# Recognizing the mixed surface of a clostridial 2'-5' RNA ligase

Where aromatic rings lie among histidines and charged side chains, a binder must cover nonpolar surface while replacing the water it strips from polar groups. That was the problem posed by the target, a 2'-5' RNA ligase from an unclassified Clostridium, possibly represented by a single domain. All structures and binding outcomes described here were computed, not measured.

Target sequence: MEAITQYANEELWEHEWEREYKYGVILFIPPEPLLSMVNQLRQKYDNFSAEGCCAHISLTMPLKCPLTIEGINEIQKKLSNFNRFNVQYGPFINFLPVANGVVLEIKEQEKFEKLYKIIESVESIEFYSRKWSFKAHMTIAEFISKDDTLALTEELNKNLIQGSFICHRVSYMVPNQDMVFEKIMDFNLK

Starting minibinder, 84 residues: SFSFDDDDDDLESFLDFLFFDFDDFKGKGTDETYESMIDRAAEPNRDLFKSFNPDDEEIEEALSGMPPGQRYFMERVLDRALAR

Structure prediction before any mutation:
């Protein structure tokens, strides 16, 4: 089976965990204007993370092997029967005391959970195993102190940010040689 | 809701914490080193990790099934955060 894109040379990556992401992930990228707004916040408050990937909602674990034409066709077949759905978001929240960091709250959980499970059910694609609970979220900043988490949550909520969008597609994202995730293609929902 | 477990599921809260932040990846940090990435993950969460006070069995159960590279990274983070 021929791959549909070129993948980074994992021998040039220093750490094994980077190599596990070689064949990419499938995730959701929010539409404009939300995409630009969250990207700007990520760059300002956690540029370390922002340099690696644009604003997103994570869905699948990484693929273990290259994505093939067969895999693409199977994903598209399954998703053509998955209705697009409304997603309410906001405001900004944190998960203290369990975790430091600030996210934009995603209120729709059930549809995103069903979505990732359907994608990971494709027989021709092997994904790394998932062991932890799924929670849809859009990260603004992570790896910050408890005090910074509290302060940032309060600061960001000075301008009440709430809204909705239609989730109508998901994106196959693959890291380049610099470990920056780039969009390879989209898959449309019904 | 940030809490999906009752009070006797501290291990699962610890697991969710470990994985909640892992799926955002570091891009090109020019002089970023592996040790600096471990410090960046561990230092802000030191008090939280210590409050969970997980034993070896809890840590093993939490990390079981992770991809090997991600597991090694998380082991280093936990070692760094729980030390001193």
């Amino acid at each position: 089976m021929e791959a549909i894109t070129q993948y980074a040379n994992e021998e040039l990556w220093e750490h094994e965990w980077e190599r596990e992401y070689k064949y990419g992930v499938i995730l959701f990228i929010p539409p404009e204007p939300l995409l630009s707004m969250v990207n700007q916040l990520r760059q300002k408050y956690d540029n370390f993370s922002a340099e690696g990937c644009c604003a997103h909602i994570s869905l699948t674990m990484p693929l273990k092997c290259p994505l093939t034409i067969e895999g693409i066709n199977e994903i598209q077949k399954k998703l053509s029967n998955f209705n697009r759905f409304n997603v309410q978001y906001g405001p900004f929240i944190n998960f203290l005391p369990v975790a430091n960091g600030v996210v934009l709250e995603i209120k729709e959980q059930e549809k995103f959970e069903k979505l990732y499970k359907i994608i990971e059910s494709v027989e021709s694609i092997e994904f790394y195993s998932r062991k932890w609970s799924f929670k849809a979220h859009m990260t603004i900043a992570e790896f910050i102190s408890k005090d910074d988490t509290l302060a940032l949550t309060e600061e960001l909520n000075k301008n009440l940010i709430q809204g909705s969008f239609i989730c109508h597609r998901v994106s196959y994202m693959v890291p380049n040689q610099d470990m920056v995730f780039e969009k390879i293609m989209d898959f449309n929902l019904k | 809701s940030f809490s999906f477990d009752d009070d006797d599921d501290d291990l699962e809260s610890f697991l969710d914490f470990l994985f909640f932040d892992f799926d955002d990846f570091k891009g090109k940090g020019t002089d970023e080193t592996y040790e600096s990435m471990i410090d960046r993950a561990a230092e802000p969460n030191r008090d939280l990790f210590k409050s969970f006070n997980p034993d070896d069995e809890e840590i093993e159960e939490a990390l079981s099934g992770m991809p090997p590279g991600q597991r090694y990274f998380m082991e280093r983070v936990l070692d760094r955060a729980l030390a001193r």

The starting binder had no reliably modelled position on the target. Each variant was made from, and compared with, the best design so far, called the incumbent. Substitutions always refer to the binder.

## The binder's loops and helices 2 to 4

When N45D was introduced, the predicted complex was weaker. The substitution turned a loop amide into a carboxylate of similar size, but neither form docked convincingly, so no contact explained the loss.

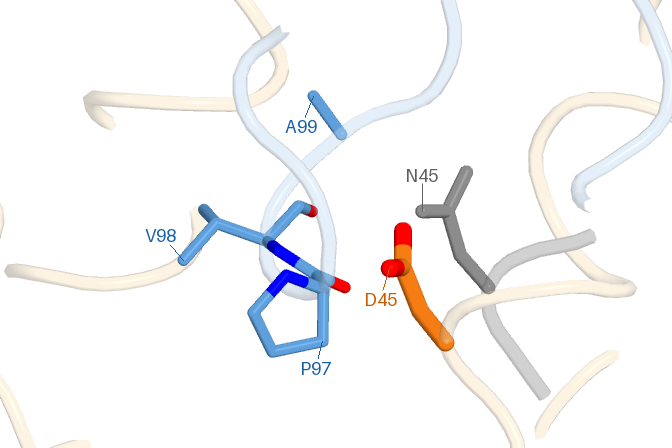
N45D near target Pro97, Val98 and Ala99, with the old binder laid onto the new pose, the old side chain gray, the new one orange and target residues blue. In every panel, a dashed line is a polar contact in that particular model; a bond that most other predictions lack is treated as absent in the text.

With K26N, Y34P and F52N, the binder was expected to bind less tightly. These removed a loop charge and aromatic rings from helices 2 and 3. Proline can disrupt a helix, but the placement remained uncertain and no single cause could be identified.

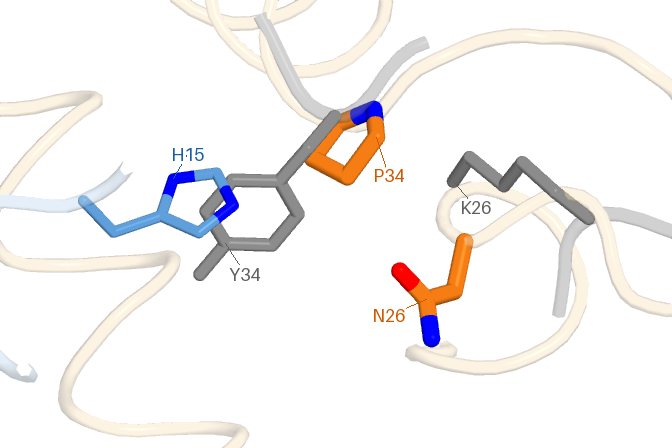
K26N and Y34P, with target His15 drawn and the old binder laid onto the new pose.

After G27S, the binder likely bound about as before. The new loop serine only grazed target His15, and the starting design remained the incumbent.

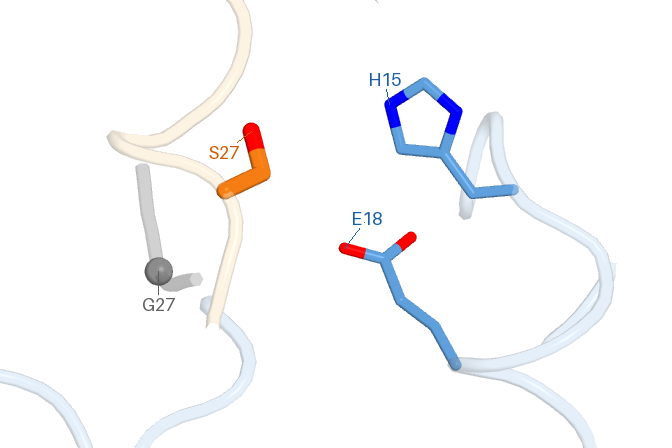
G27S with target His15 and Glu18, the old binder laid onto the new pose.

One would have expected the P44K variant to bind more weakly than the incumbent. A rigid loop proline became a flexible cation, with no dependable contacts on either side of the comparison.

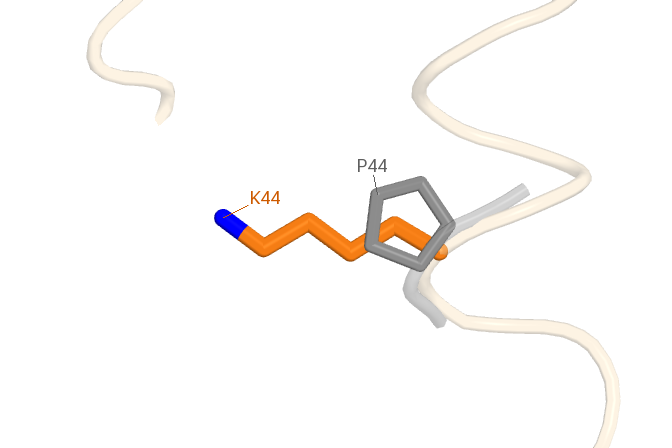
P44K, with the old binder laid onto the new pose and no target residue near enough to draw.

The bottom line on S1T was essentially unchanged predicted binding. An extra methyl group at the amino terminus left the binding mode unresolved.

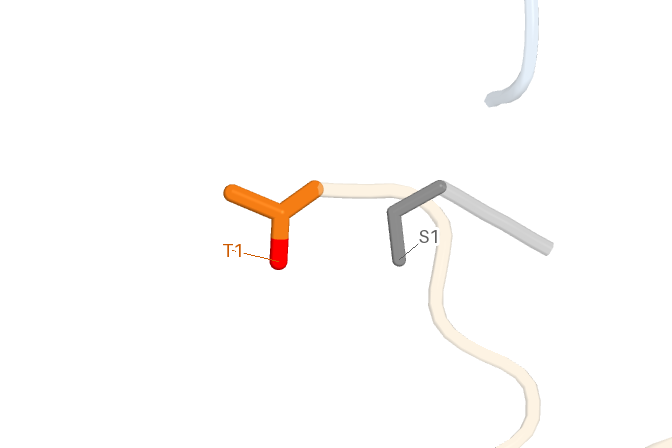
S1T, with the old binder laid onto the new pose and no target residue within drawing range.

When L63K was introduced, the modelled complex was weaker. Charge replaced a hydrophobic side chain in helix 4, and without a settled placement the reason stayed unknown.

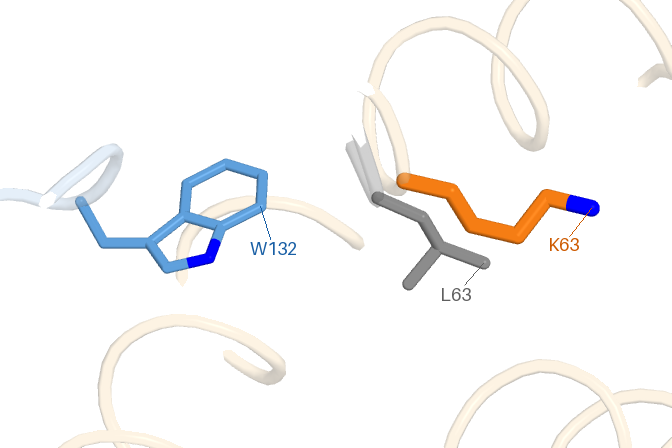
L63K with target Trp132.

With G27D, the binder was expected to bind less tightly. The loop position that had tolerated serine may have been less suited to a negative charge, although no trustworthy contacts supported that inference.

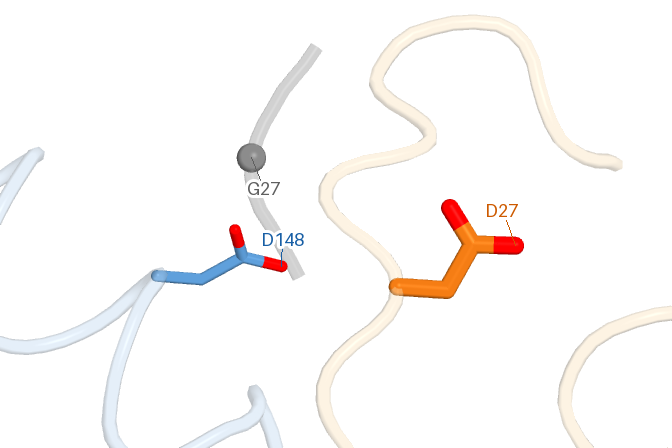
G27D with target Asp148, the old binder laid onto the new pose.

## Helices 1 and 2 and the aromatic surface

After D16E, the binder likely bound far more tightly, and this variant became the incumbent. With aspartate at this helix 1 position there had been no clear binding mode. Binder Glu16 packed against target Trp132, hydrogen-bonded to the backbone and side chain of Ser133, and formed a salt bridge with Lys135. Since the charge was unchanged, the extra methylene probably supplied the reach needed to meet these partners.

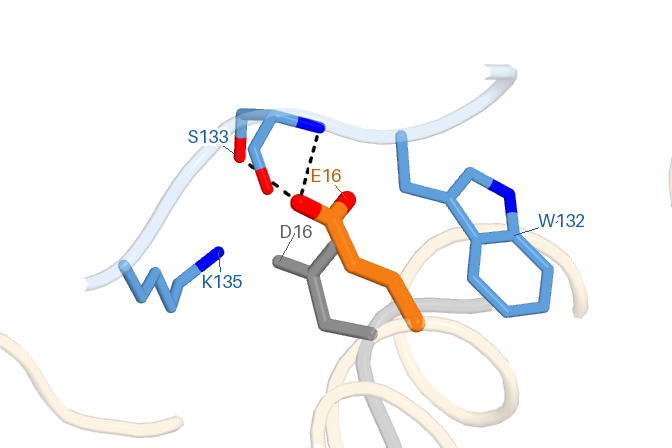
D16E with target Trp132, Ser133 and Lys135.

One would have expected the variant combining F19R, R40M and P67A to bind far more weakly than the incumbent. Binder Phe19 in helix 1 had rested on target Trp132 and Phe143, Arg40 in helix 2 on Phe143, and the loop residue Pro67 on Tyr128. The variant no longer docked reliably. Disturbing these aromatic contacts together was a plausible cause, but their shares could not be separated.

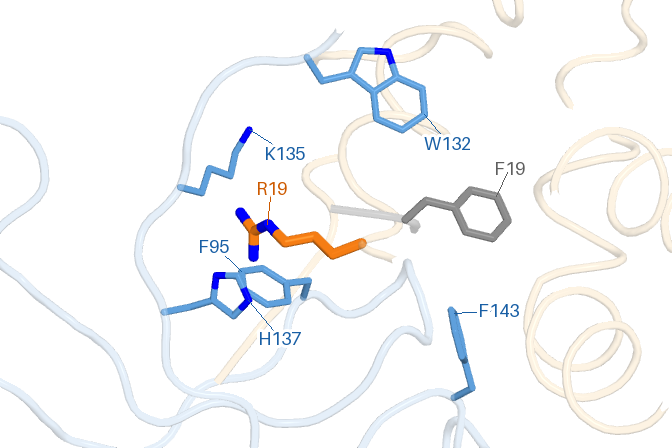
F19R with target Phe95, Trp132, Lys135, His137 and Phe143, the variant laid onto the earlier design's pose.

The bottom line on R40N was much poorer predicted binding. Like arginine, the shorter asparagine packed on target Phe143, and it added a hydrogen bond to that residue's backbone and a contact with Ile144. Despite further gains nearby, binder Phe2 lost target Phe95 and Lys135, and binder Phe4 lost Pro97. The local improvement may have come at the price of a shift that loosened the amino terminus.

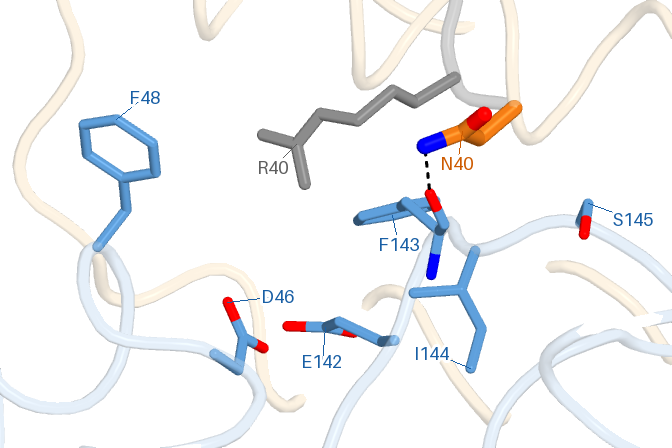
R40N with target Asp46, Phe48, Glu142, Phe143, Ile144 and Ser145.

## The connecting loop and the Tyr21 pocket

When F25M, G29M and R40N were introduced together, the predicted complex was tighter, and all three were carried forward in the new incumbent. In the loop between helices 1 and 2, binder Phe25 had lain against target Glu142 and Phe143. Met25 instead occupied a largely nonpolar pocket formed by target Tyr21, Val25, Leu27, Cys53, His56 and Phe181, which plausibly suited its flexible side chain. Binder Lys26 moved from target Phe181 to Trp17 and a salt bridge with Glu142.

Met29 kept glycine's backbone hydrogen bond to target Glu18 and added packing on His15, Trp17 and Glu18. Asn40 again bonded to the Phe143 backbone, while binder Glu16 lost its salt bridge and Phe19 left target Phe143. Because R40N alone had been unfavorable, the gain presumably depended on one or both methionines.

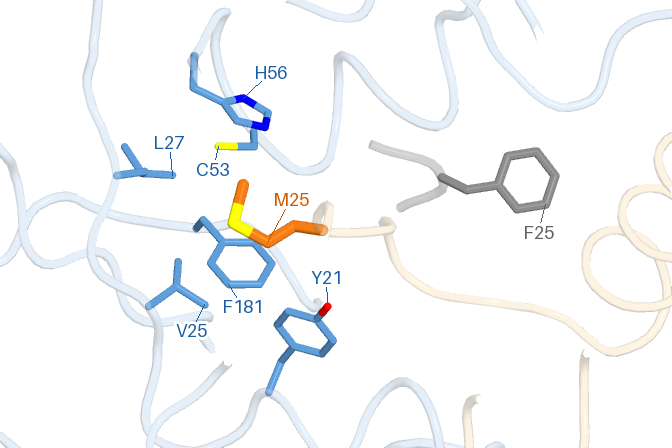
F25M with target Tyr21, Val25, Leu27, Cys53, His56 and Phe181, the old binder laid onto the new pose.

With E16F, K26R and P44S, the binder was expected to bind far less tightly. Phenylalanine could not reproduce the side-chain hydrogen bonds of binder Glu16 to target Ser133. Arginine enlarged the cation that had paired with Glu142, and serine replaced a proline that had packed on Ala99 and made a backbone hydrogen bond to Lys146. The binding mode became indeterminate, leaving the individual effects unknown.

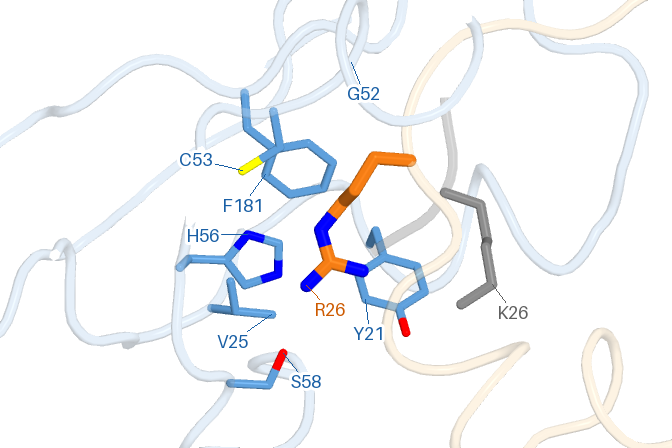
K26R with target Tyr21, Val25, Gly52, Cys53, His56, Ser58 and Phe181.

After K26L, the binder likely bound much more loosely. Lysine had laid its chain against target Trp17 and Phe143 while pairing with Glu142. Leucine gave up these contacts and entered the pocket at Tyr21, Cys53, His56 and Phe181, while binder Met25 left Tyr21 for Trp17 and Phe143. The neighbors had roughly traded places, suggesting that a charge at position 26 helped keep the loop in register.

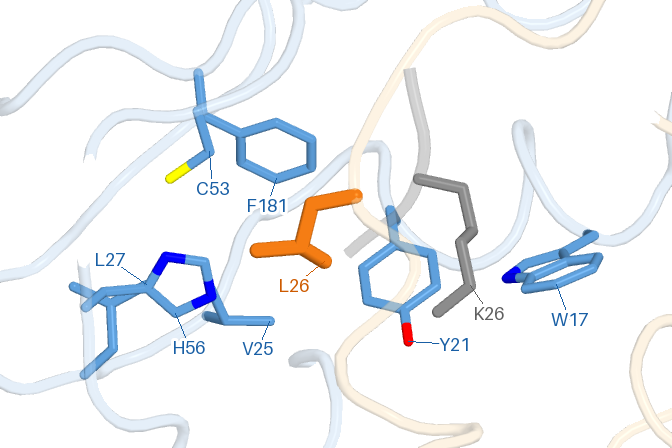
K26L with target Trp17, Tyr21, Val25, Leu27, Cys53, His56 and Phe181.

One would have expected the variant carrying F19H, D24E and N40Q to bind far more weakly than the incumbent. Binder Phe19 had by then only brushed target Trp132, but Asp24 in the loop had hydrogen-bonded to His56 and Ser58, and Asn40 to the Phe143 backbone. The variant found no stable placement. Lengthening those polar side chains may have spoiled their geometry, though neither change was tested alone.

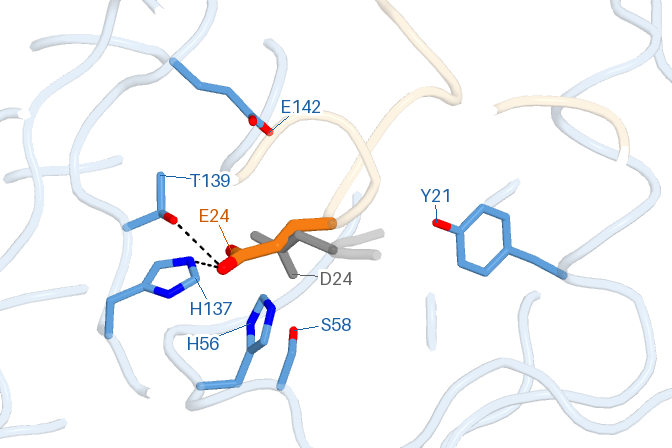
D24E with target Tyr21, His56, Ser58, His137, Thr139 and Glu142.

## The Phe95 patch and its polar neighbors

The bottom line on F2L, L48A and M66F was much poorer predicted binding. Leu2 retained the contacts of Phe2 with target Phe95 and Lys135, and the loop residue Phe66 added Trp132 to methionine's contact with Lys131. In helix 3, however, Ala48 no longer reached target Pro97 and Val98, and binder Phe4 also lost Pro97. Uncovering this hydrophobic patch was a reasonable explanation, though the combination could not establish it.

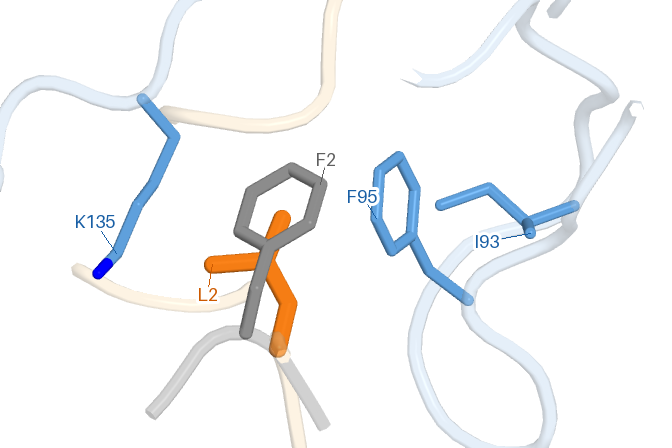
F2L with target Ile93, Phe95 and Lys135.

When E16M was introduced, the modelled complex was far weaker. Methionine packed on target Trp132 and Ser133 but lacked glutamate's hydrogen bonds, and binder Met25 and Lys26 lost contact with target Leu27 and Trp17, respectively. Taken with the aspartate and phenylalanine variants, this suggested that position 16 needed both length and a good hydrogen-bond acceptor.

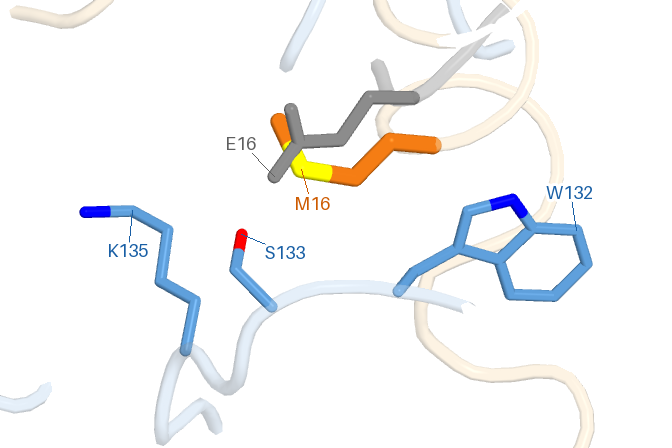
E16M with target Trp132, Ser133 and Lys135.

With D21L, the binder was expected to bind less tightly. Binder Asp21 in helix 1 had hydrogen-bonded to target His137 and Thr139, despite lying near the like charge of Glu142. Leucine packed on Phe95 and Ala99 instead, and binder Phe20 lost its contact with Phe95. The hydrogen bonds were apparently worth more than the new packing and any relief from repulsion.

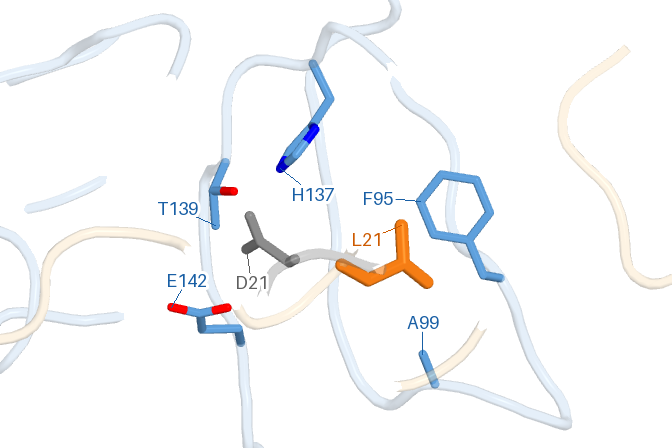
D21L with target Phe95, Ala99, His137, Thr139 and Glu142.

After D21L, K26L and M37K together, the binder likely bound much more loosely. Both leucines settled where they had individually, again forfeiting the polar contacts of their predecessors. In helix 2, binder Met37 had packed among target Trp17, Phe48 and Phe143. Lys37 kept only Phe143 of these, while gaining a salt bridge with Asp46 and a hydrogen bond to the Glu142 backbone. These additions did not appear to offset the losses.

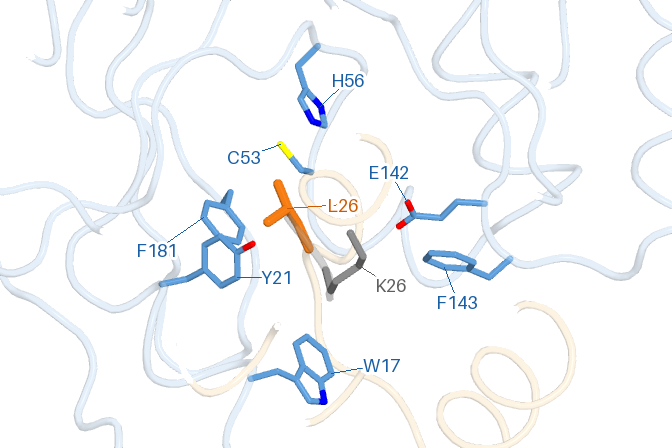
K26L with target Trp17, Tyr21, Cys53, His56, Glu142, Phe143 and Phe181.

## The interface as a whole

The best design carried D16E, F25M, G29M and R40N. It had a confidently modelled interface and was predicted to bind far better than the starting binder.

Final sequence: SFSFDDDDDDLESFLEFLFFDFDDMKGKMTDETYESMIDNAAEPNRDLFKSFNPDDEEIEEALSGMPPGQRYFMERVLDRALAR

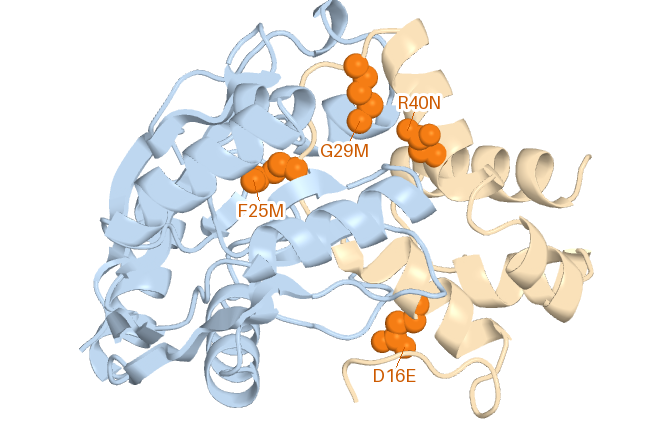
The final complex, with the target pale blue, the binder pale orange and side chains differing from the start shown as orange spheres.

The predictions favored precisely placed polar groups within broad hydrophobic cover. Single substitutions gave the clearest support to glutamate at binder position 16 for target Ser133, lysine at 26 for Glu142, and aspartate at 21 for His137 and Thr139. With less direct evidence, they favored a short acid at 24 for His56 and Ser58, methionine at 25 for the Tyr21 pocket, and methionine at 29 beside His15 and Trp17. Asparagine at 40 was acceptable only in company with those methionines.

Around these anchors, the favored design covered target Phe95, Pro97 and Val98 with binder Phe2, Phe4, Phe17, Phe20 and Leu48, and target Trp17 and Phe143 with binder Met37 and Phe73. The predictions argued against shortening Glu16, trading the polar anchors for hydrophobic side chains, or accepting a new local contact at the expense of packing elsewhere.